# Mutations in a minibinder against an archaeal protein

The target was an archaeal pyridoxamine 5'-phosphate oxidase N-terminal domain-containing protein.

Target sequence: MNEISNFIEKHNTLTLATEKNHDIFAAALFYVSIEKGTSLLFVSNSKSDHIENLKHNEKCAVTIQENNLDWENIKGVQLKGTIELASEKYWDEYLGKFQYISESETLTKAMKKVNLYKLKITWARFIDNSKGFGNKKEYNYS

Starting binder sequence: NDDDSDLEVIDPDTGITLVYNKDTGILRVYDADGELLEEVKINKEGFRMLRRAFTPKEVLEILEEQ

A model of the two together, with the target as the first chain:
Amino acid sequence: MNEISNFIEKHNTLTLATEKNHDIFAAALFYVSIEKGTSLLFVSNSKSDHIENLKHNEKCAVTIQENNLDWENIKGVQLKGTIELASEKYWDEYLGKFQYISESETLTKAMKKVNLYKLKITWARFIDNSKGFGNKKEYNYS
Amino acid sequence: NDDDSDLEVIDPDTGITLVYNKDTGILRVYDADGELLEEVKINKEGFRMLRRAFTPKEVLEILEEQ
Repeated sequence: MNEISNFIEKHNTLTLATEKNHDIFAAALFYVSIEKGTSLLFVSNSKSDHIENLKHNEKCAVTIQENNLDWENIKGVQLKGTIELASEKYWDEYLGKFQYISESETLTKAMKKVNLYKLKITWARFIDNSKGFGNKKEYNYS
Repeated sequence: NDDDSDLEVIDPDTGITLVYNKDTGILRVYDADGELLEEVKINKEGFRMLRRAFTPKEVLEILEEQ
């Protein structure tokens, strides 16, 4: 559990997979870890393909991984969870992690065109090849 | 749409094109005919966020909003 939470908190980009009527879409998104690494925040245009999918199926899968690693040092997290609109109180947490947004008039305007979403993690697998090839640990959150 | 041309992203539906200069921090937006529509200064991280969250047409709409 602590390894997964620490890994999630040290990264800021995830790949999100969503599904609607057996059609799968994947997108890369910036995120903020909240609630001690048990939930993730991200912004998205309400018209994007992944948000349209989530309106029909709230379930998702996620990967978070380090770049530029030799295969022997691959480290990453695979997640399953559900996504909903985040309550308004989470905006301060999101913007606090991406301070360059408030320094830009363009990005401030862009934030008016997105919604904030919360991903609740229900299952995770931590992969760490540096501890042995194929080393994996799995956790259920609730 | 590639590593060097993270400087250029074309909207496949409209031909609207984002061109970002990493050295100056200037983002330029062009129409399908190559005419300059908008220009703004934005840091690299901000450009990456726009590119991940929006299409080039949507970026143009953001820049045109008052």

Every structure and binding outcome here was computed, and none was measured.

## Glutamate 45 to isoleucine, methionine 49 to valine, leucine 50 to valine, leucine 63 to aspartate

This candidate was predicted to be severely damaging and could not be placed reliably on the target. Originally, binder Glu45 met target Tyr100, Met49 lay against target Phe30, Phe98, Tyr100 and Ile101, and Leu50 and Leu63 touched target Leu107 and Thr106, respectively. Shortening or charging the nonpolar side chains probably undermined this packing, although no mutation was isolated.

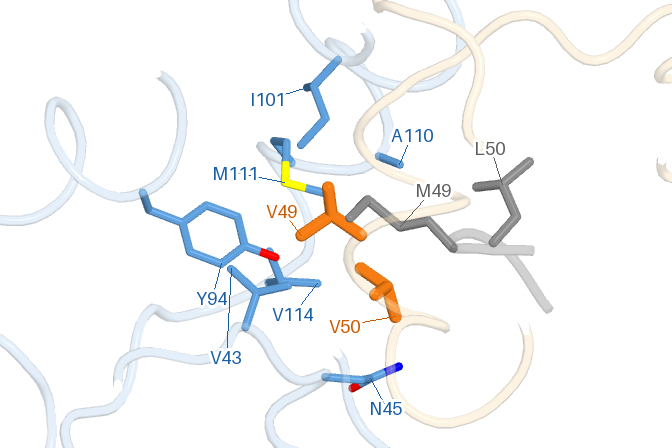
Methionine 49 and leucine 50 to valine, overlaid on the earlier pose, with old side chains gray, new ones orange and target residues, including Ile101 and Met111, blue. In every panel, a dashed line is a polar contact in that particular model; a bond that most other predictions lack is treated as absent in the text.

## Methionine 49 to glutamine, alanine 53 to serine, phenylalanine 54 to isoleucine, glutamate 58 to methionine

The combination underperformed greatly in silico, yielding no dependable complex. It made binder position 49 polar, removed the ring resting on target Ala110, Lys113 and Val114, and replaced a hydrogen-bond partner of target Asn45. Any of these could have contributed.

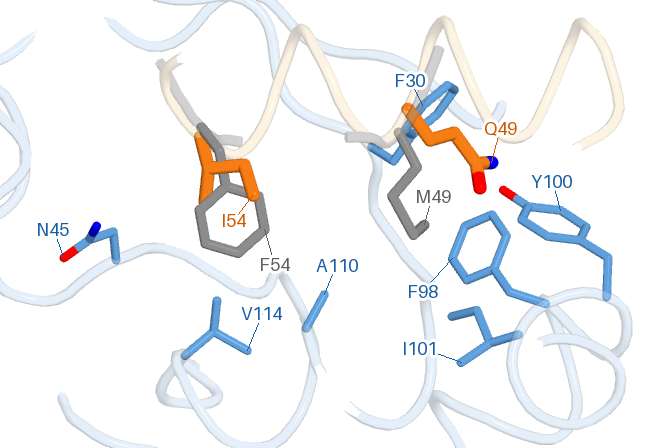
Methionine 49 to glutamine and phenylalanine 54 to isoleucine, overlaid on the earlier pose near target Phe30, Tyr100 and Val114.

## Glycine 46 to leucine

This mutation was predicted to weaken binding sharply. Binder Gly46 had only grazed target Tyr100 and Leu107, yet with leucine the binder had no reliable placement. Its first helix may approach the target too closely there to accommodate a bulky side chain.

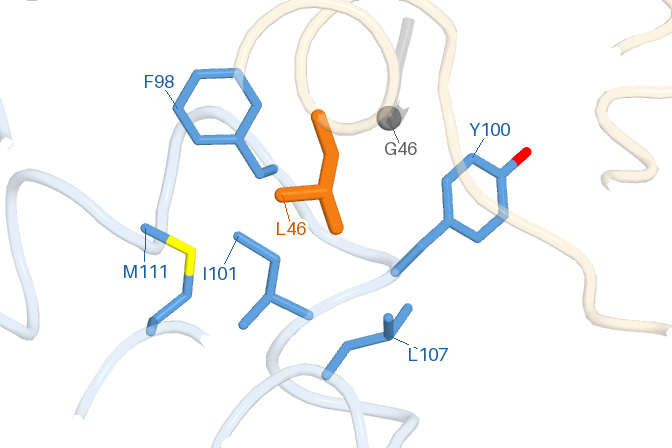
Glycine 46 to leucine, near target Tyr100, Ile101 and Leu107.

## Glutamate 65 to tyrosine

Tyrosine was predicted to be highly damaging, leaving the binding mode uncertain. Binder Glu65 had formed a salt bridge with target Lys113 and a backbone hydrogen bond with target Lys109. A neutral ring presumably could not replace that charge pairing.

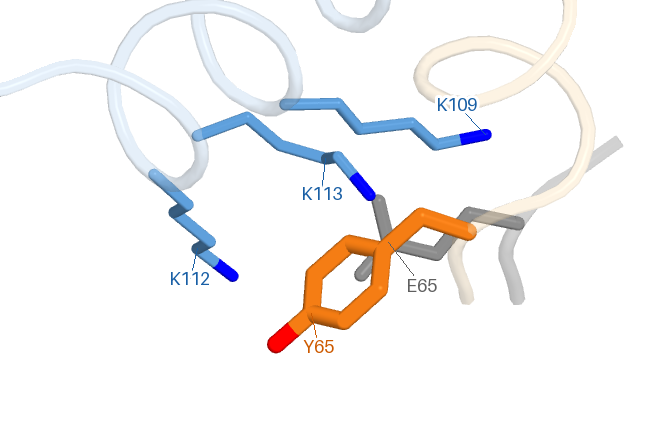
Glutamate 65 to tyrosine, beside target Lys109, Lys112 and Lys113.

## Lysine 44 to leucine

The mutation was predicted to be tolerated, with little change. Neither side chain made a persistent target contact, which likely explained the indifference. The starting binder remained the working design.

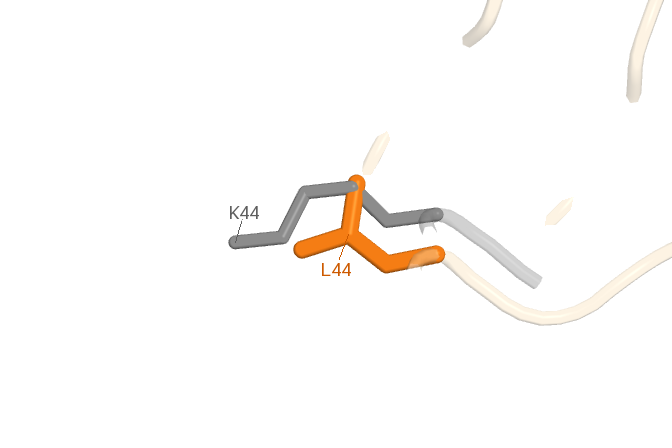
Lysine 44 to leucine, with no target residue near enough to draw.

## Arginine 52 to glutamine

This candidate outperformed the working design in silico and replaced it. Binder Arg52 had rested on target Phe30, whereas glutamine hydrogen-bonded to that residue's backbone and touched target Leu29. Binder Met49 also reached target Met111. The shorter, neutral amide appeared better suited to the polar backbone of this target strand.

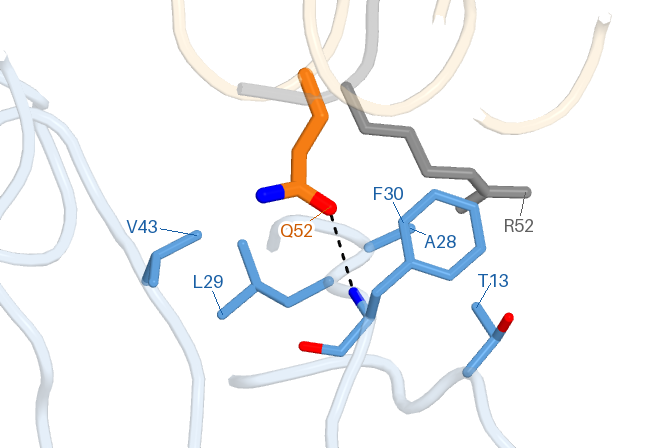
Arginine 52 to glutamine, beside target Ala28, Leu29 and Phe30.

## Glutamate 45 to aspartate, methionine 49 to glutamine, leucine 50 to phenylalanine, glutamate 58 to arginine

Together, these mutations were predicted to weaken binding greatly, and no credible complex emerged. Possible causes included a polar amide facing target Phe30 and Ile101, extra bulk against target Leu107, and disruption of the hydrogen bond to target Asn45.

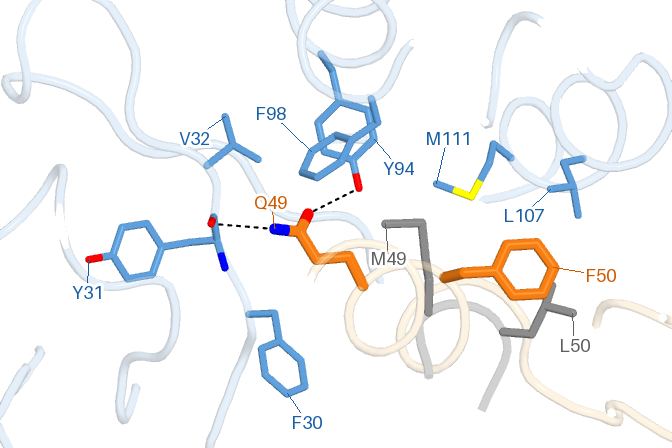
Methionine 49 to glutamine and leucine 50 to phenylalanine, near target Phe30, Phe98 and Leu107.

## Isoleucine 42 to lysine, glutamate 45 to aspartate, methionine 49 to leucine, glutamine 52 to serine

The candidate underperformed badly in silico, with no trustworthy placement. Lysine brought charge to a nonpolar contact with target Leu107, leucine introduced branching at binder position 49, and serine may have been too short to reach the backbone of target Phe30. Their effects could not be separated.

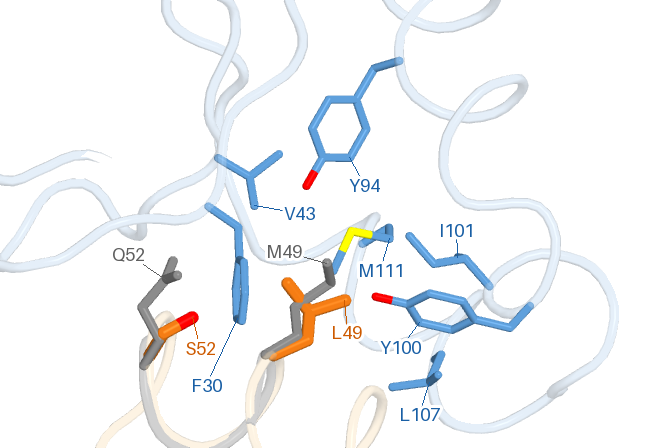
Methionine 49 to leucine and glutamine 52 to serine, near target Phe30, Tyr100 and Ile101.

## Glutamate 65 to lysine

Reversing this charge was predicted to weaken binding. Binder Lys65 kept neither the salt bridge to target Lys113 nor the backbone hydrogen bond to target Lys109, consistent with a preference for an acid beside these lysines.

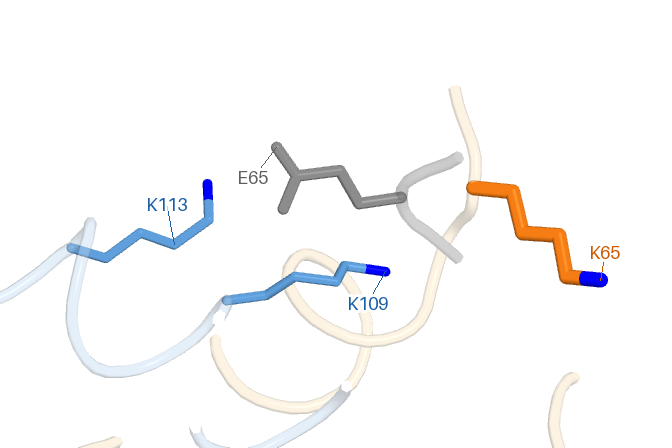
Glutamate 65 to lysine, with target Lys109 and Lys113.

## Glutamate 65 to glycine

Glycine also underperformed in silico. It merely brushed target Lys109 and formed no salt bridge, while binder Ile62 lost its packing and backbone hydrogen bond with that lysine. Glu65 may therefore have helped hold the neighboring binder helix against the target.

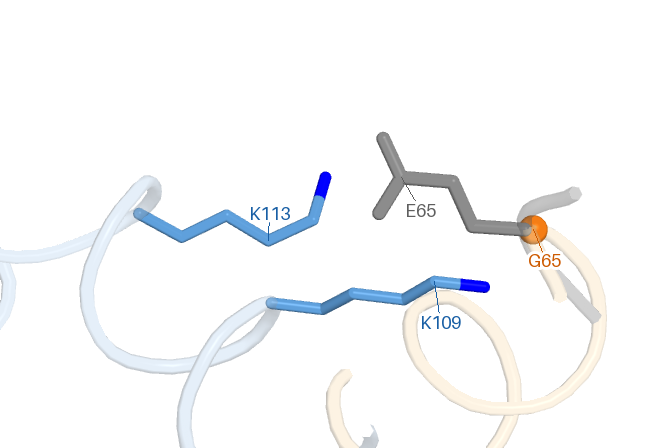
Glutamate 65 to glycine, with target Lys109 and Lys113.

## Glutamate 45 to glutamine, glutamate 58 to aspartate, isoleucine 62 to phenylalanine, leucine 63 to serine

This set was predicted to be very damaging, and the binder adopted a different pose. Its residue 62 left the target helix for target Thr13, Ala28 and Phe30, while its Gln45 met target Phe98 and the backbone of target Tyr31. Binder Ser63 made no lasting contact, and binder Asp58 lay near target Asp49, where like charges probably repelled.

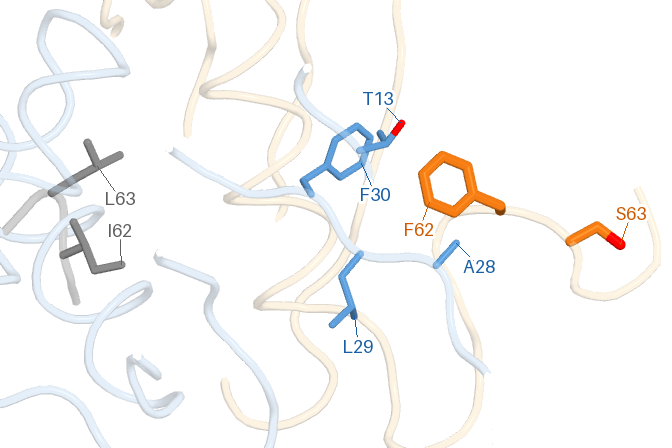
Isoleucine 62 to phenylalanine and leucine 63 to serine, with the old binder overlaid on the new pose near target Thr13, Ala28 and Phe30.

## Alanine 53 to leucine

Leucine was predicted to be advantageous and joined Gln52 in the working design. Alanine had scarcely reached target Asn45 and Val114. Leucine packed against target Val43, Ser44 and Val114 and formed a backbone hydrogen bond with Asn45, apparently filling unused space. Binder Gln52 gained a hydrogen bond to the backbone of target Ala28, although binder Met49 lost contact with target Met111.

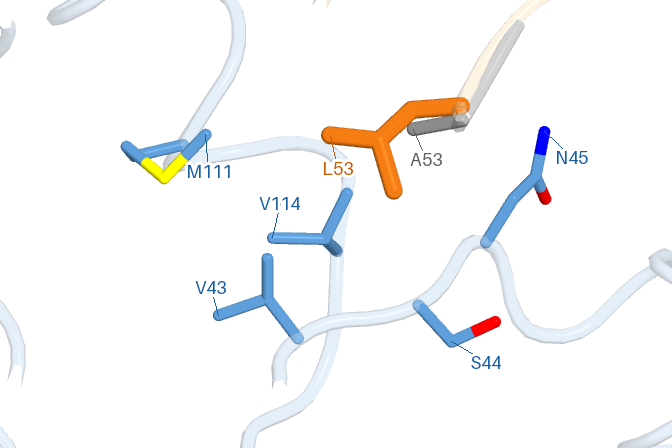
Alanine 53 to leucine, among target Val43, Ser44, Asn45 and Val114.

## Isoleucine 42 to histidine

The mutation was predicted to weaken binding severely, and no reliable complex resulted. Binder Ile42 had leaned on target Leu107, an aliphatic surface that a flat, more polar imidazole probably matched poorly.

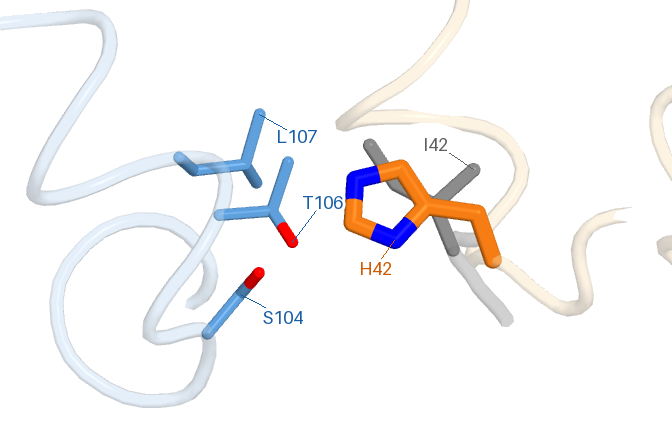
Isoleucine 42 to histidine, near target Ser104, Thr106 and Leu107.

## Glutamate 45 to glycine, glutamine 52 to arginine, isoleucine 62 to methionine, glutamate 65 to proline

In silico, this candidate underperformed by a wide margin. Binder Gly45 hardly reached target Tyr100, and Arg52 lacked the hydrogen bond to target Ala28. Binder Met62 retained target Ala110 and Lys113 but lost Lys109, and binder Pro65 disengaged. Losses across the interface probably added up.

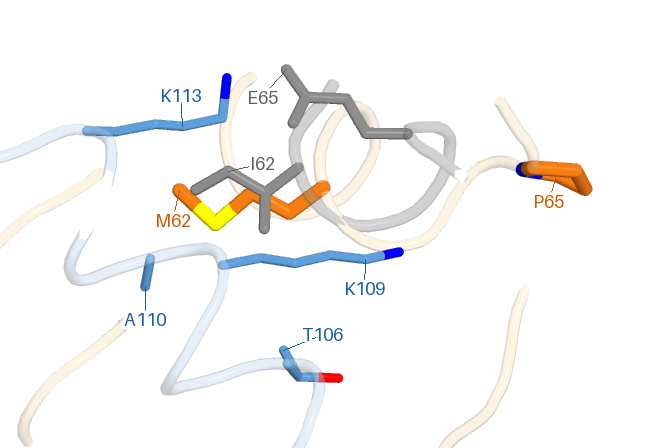
Isoleucine 62 to methionine and glutamate 65 to proline, beside target Lys109, Ala110 and Lys113.

## Arginine 48 to lysine, glutamate 58 to leucine, isoleucine 62 to glutamate, glutamine 66 to arginine

The combination was predicted to be heavily damaging and left the pose unresolved. The leucine side chain could not hydrogen-bond to target Asn45, and glutamate put charge where isoleucine had covered target Ala110. Binder Arg48 had also touched target Phe30, so the cause remained ambiguous.

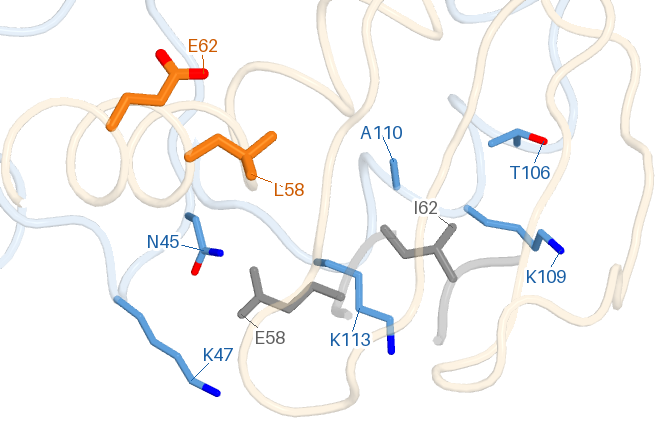
Isoleucine 62 to glutamate and glutamate 58 to leucine, overlaid on the earlier pose near target Asn45, Lys109 and Ala110.

## Isoleucine 62 to serine

Serine was predicted to weaken binding substantially. It still touched target Ala110 but lost the packing against target Lys109 and Lys113 and the backbone hydrogen bond to Lys109. A small polar side chain seemed unable to span the lysines' nonpolar stems.

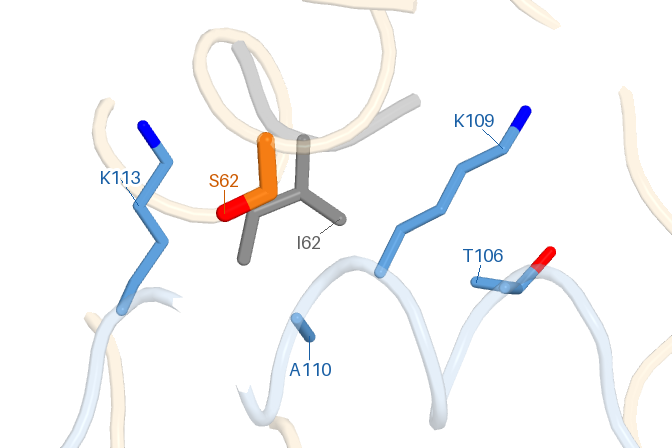
Isoleucine 62 to serine, beside target Lys109, Ala110 and Lys113.

## Asparagine 21 to aspartate, aspartate 23 to arginine, asparagine 43 to valine, glutamate 45 to aspartate

These mutations were jointly predicted to strengthen binding, and all entered the working design. Binder Val43 settled against target Tyr100, which asparagine had only skimmed, and binder Asp45 kept contact with that tyrosine. Binder positions 21 and 23 made no steady contact, and Gln52 lost its bond to target Ala28. Added nonpolar packing was a plausible explanation, but valine was never tested alone.

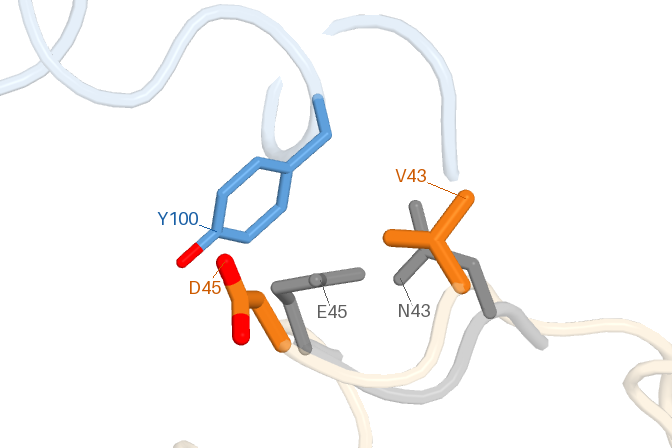
Glutamate 45 to aspartate and asparagine 43 to valine, around target Tyr100.

## Phenylalanine 54 to isoleucine

Isoleucine underperformed in silico. It retained target Lys113 but lost Ala110 and Val114, and binder Glu58, Ile62 and Glu65 lost their hydrogen bonds. Binder Met49, Gln52 and Leu53 regained contacts without compensating. The larger ring may have helped seat the binder's second helix.

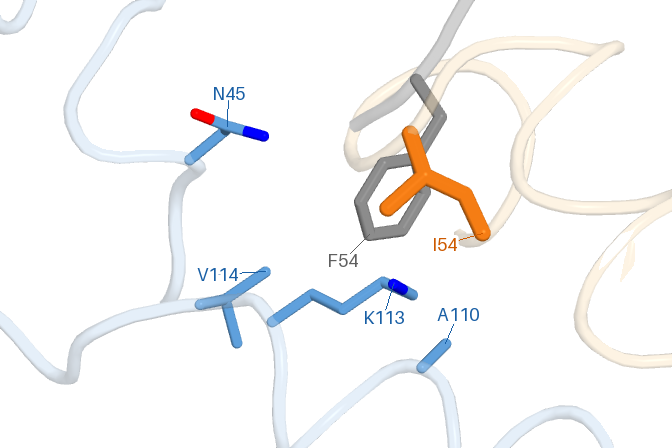
Phenylalanine 54 to isoleucine, near target Ala110, Lys113 and Val114.

## The final design and what the predictions favored

The best design far outperformed the start in silico. It carried Gln52, Leu53 and the jointly introduced Asp21, Arg23, Val43 and Asp45.

Final binder sequence: NDDDSDLEVIDPDTGITLVYDKRTGILRVYDADGELLEEVKIVKDGFRMLRQLFTPKEVLEILEEQ

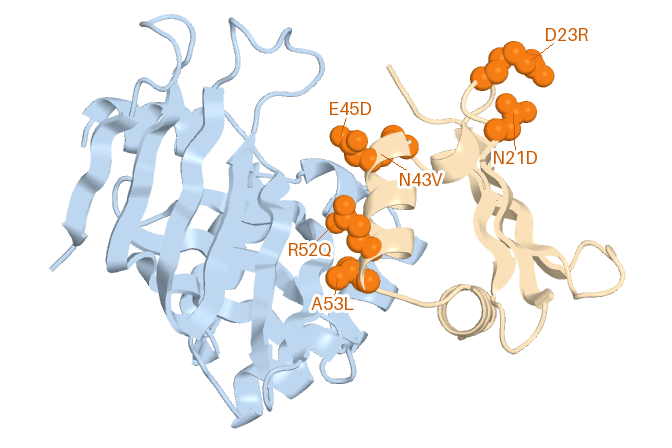
The final complex, with the target pale blue, the binder pale orange and the mutated side chains as orange spheres.

The predictions favored a largely nonpolar binder face: Ile42 against target Leu107, Leu53 against target Val43 and Ser44, aromatic Phe54 against target Ala110 and Val114, and Ile62 against target Lys109 and Lys113. Binder Met49 among the target's aromatic residues, Val43 on target Tyr100, and binder Leu50 and Leu63 extended this face, although those positions were changed only in combinations.

The favored polar residues were glutamine at binder position 52, facing the backbone of target Phe30, and glutamate at 65, pairing with target Lys113. Binder Glu58 hydrogen-bonded to target Asn45 but was never varied alone. The predictions argued against bulk at binder position 46, polar replacements at 42 or 62, loss of the ring at 54, and removal or reversal of the charge at 65.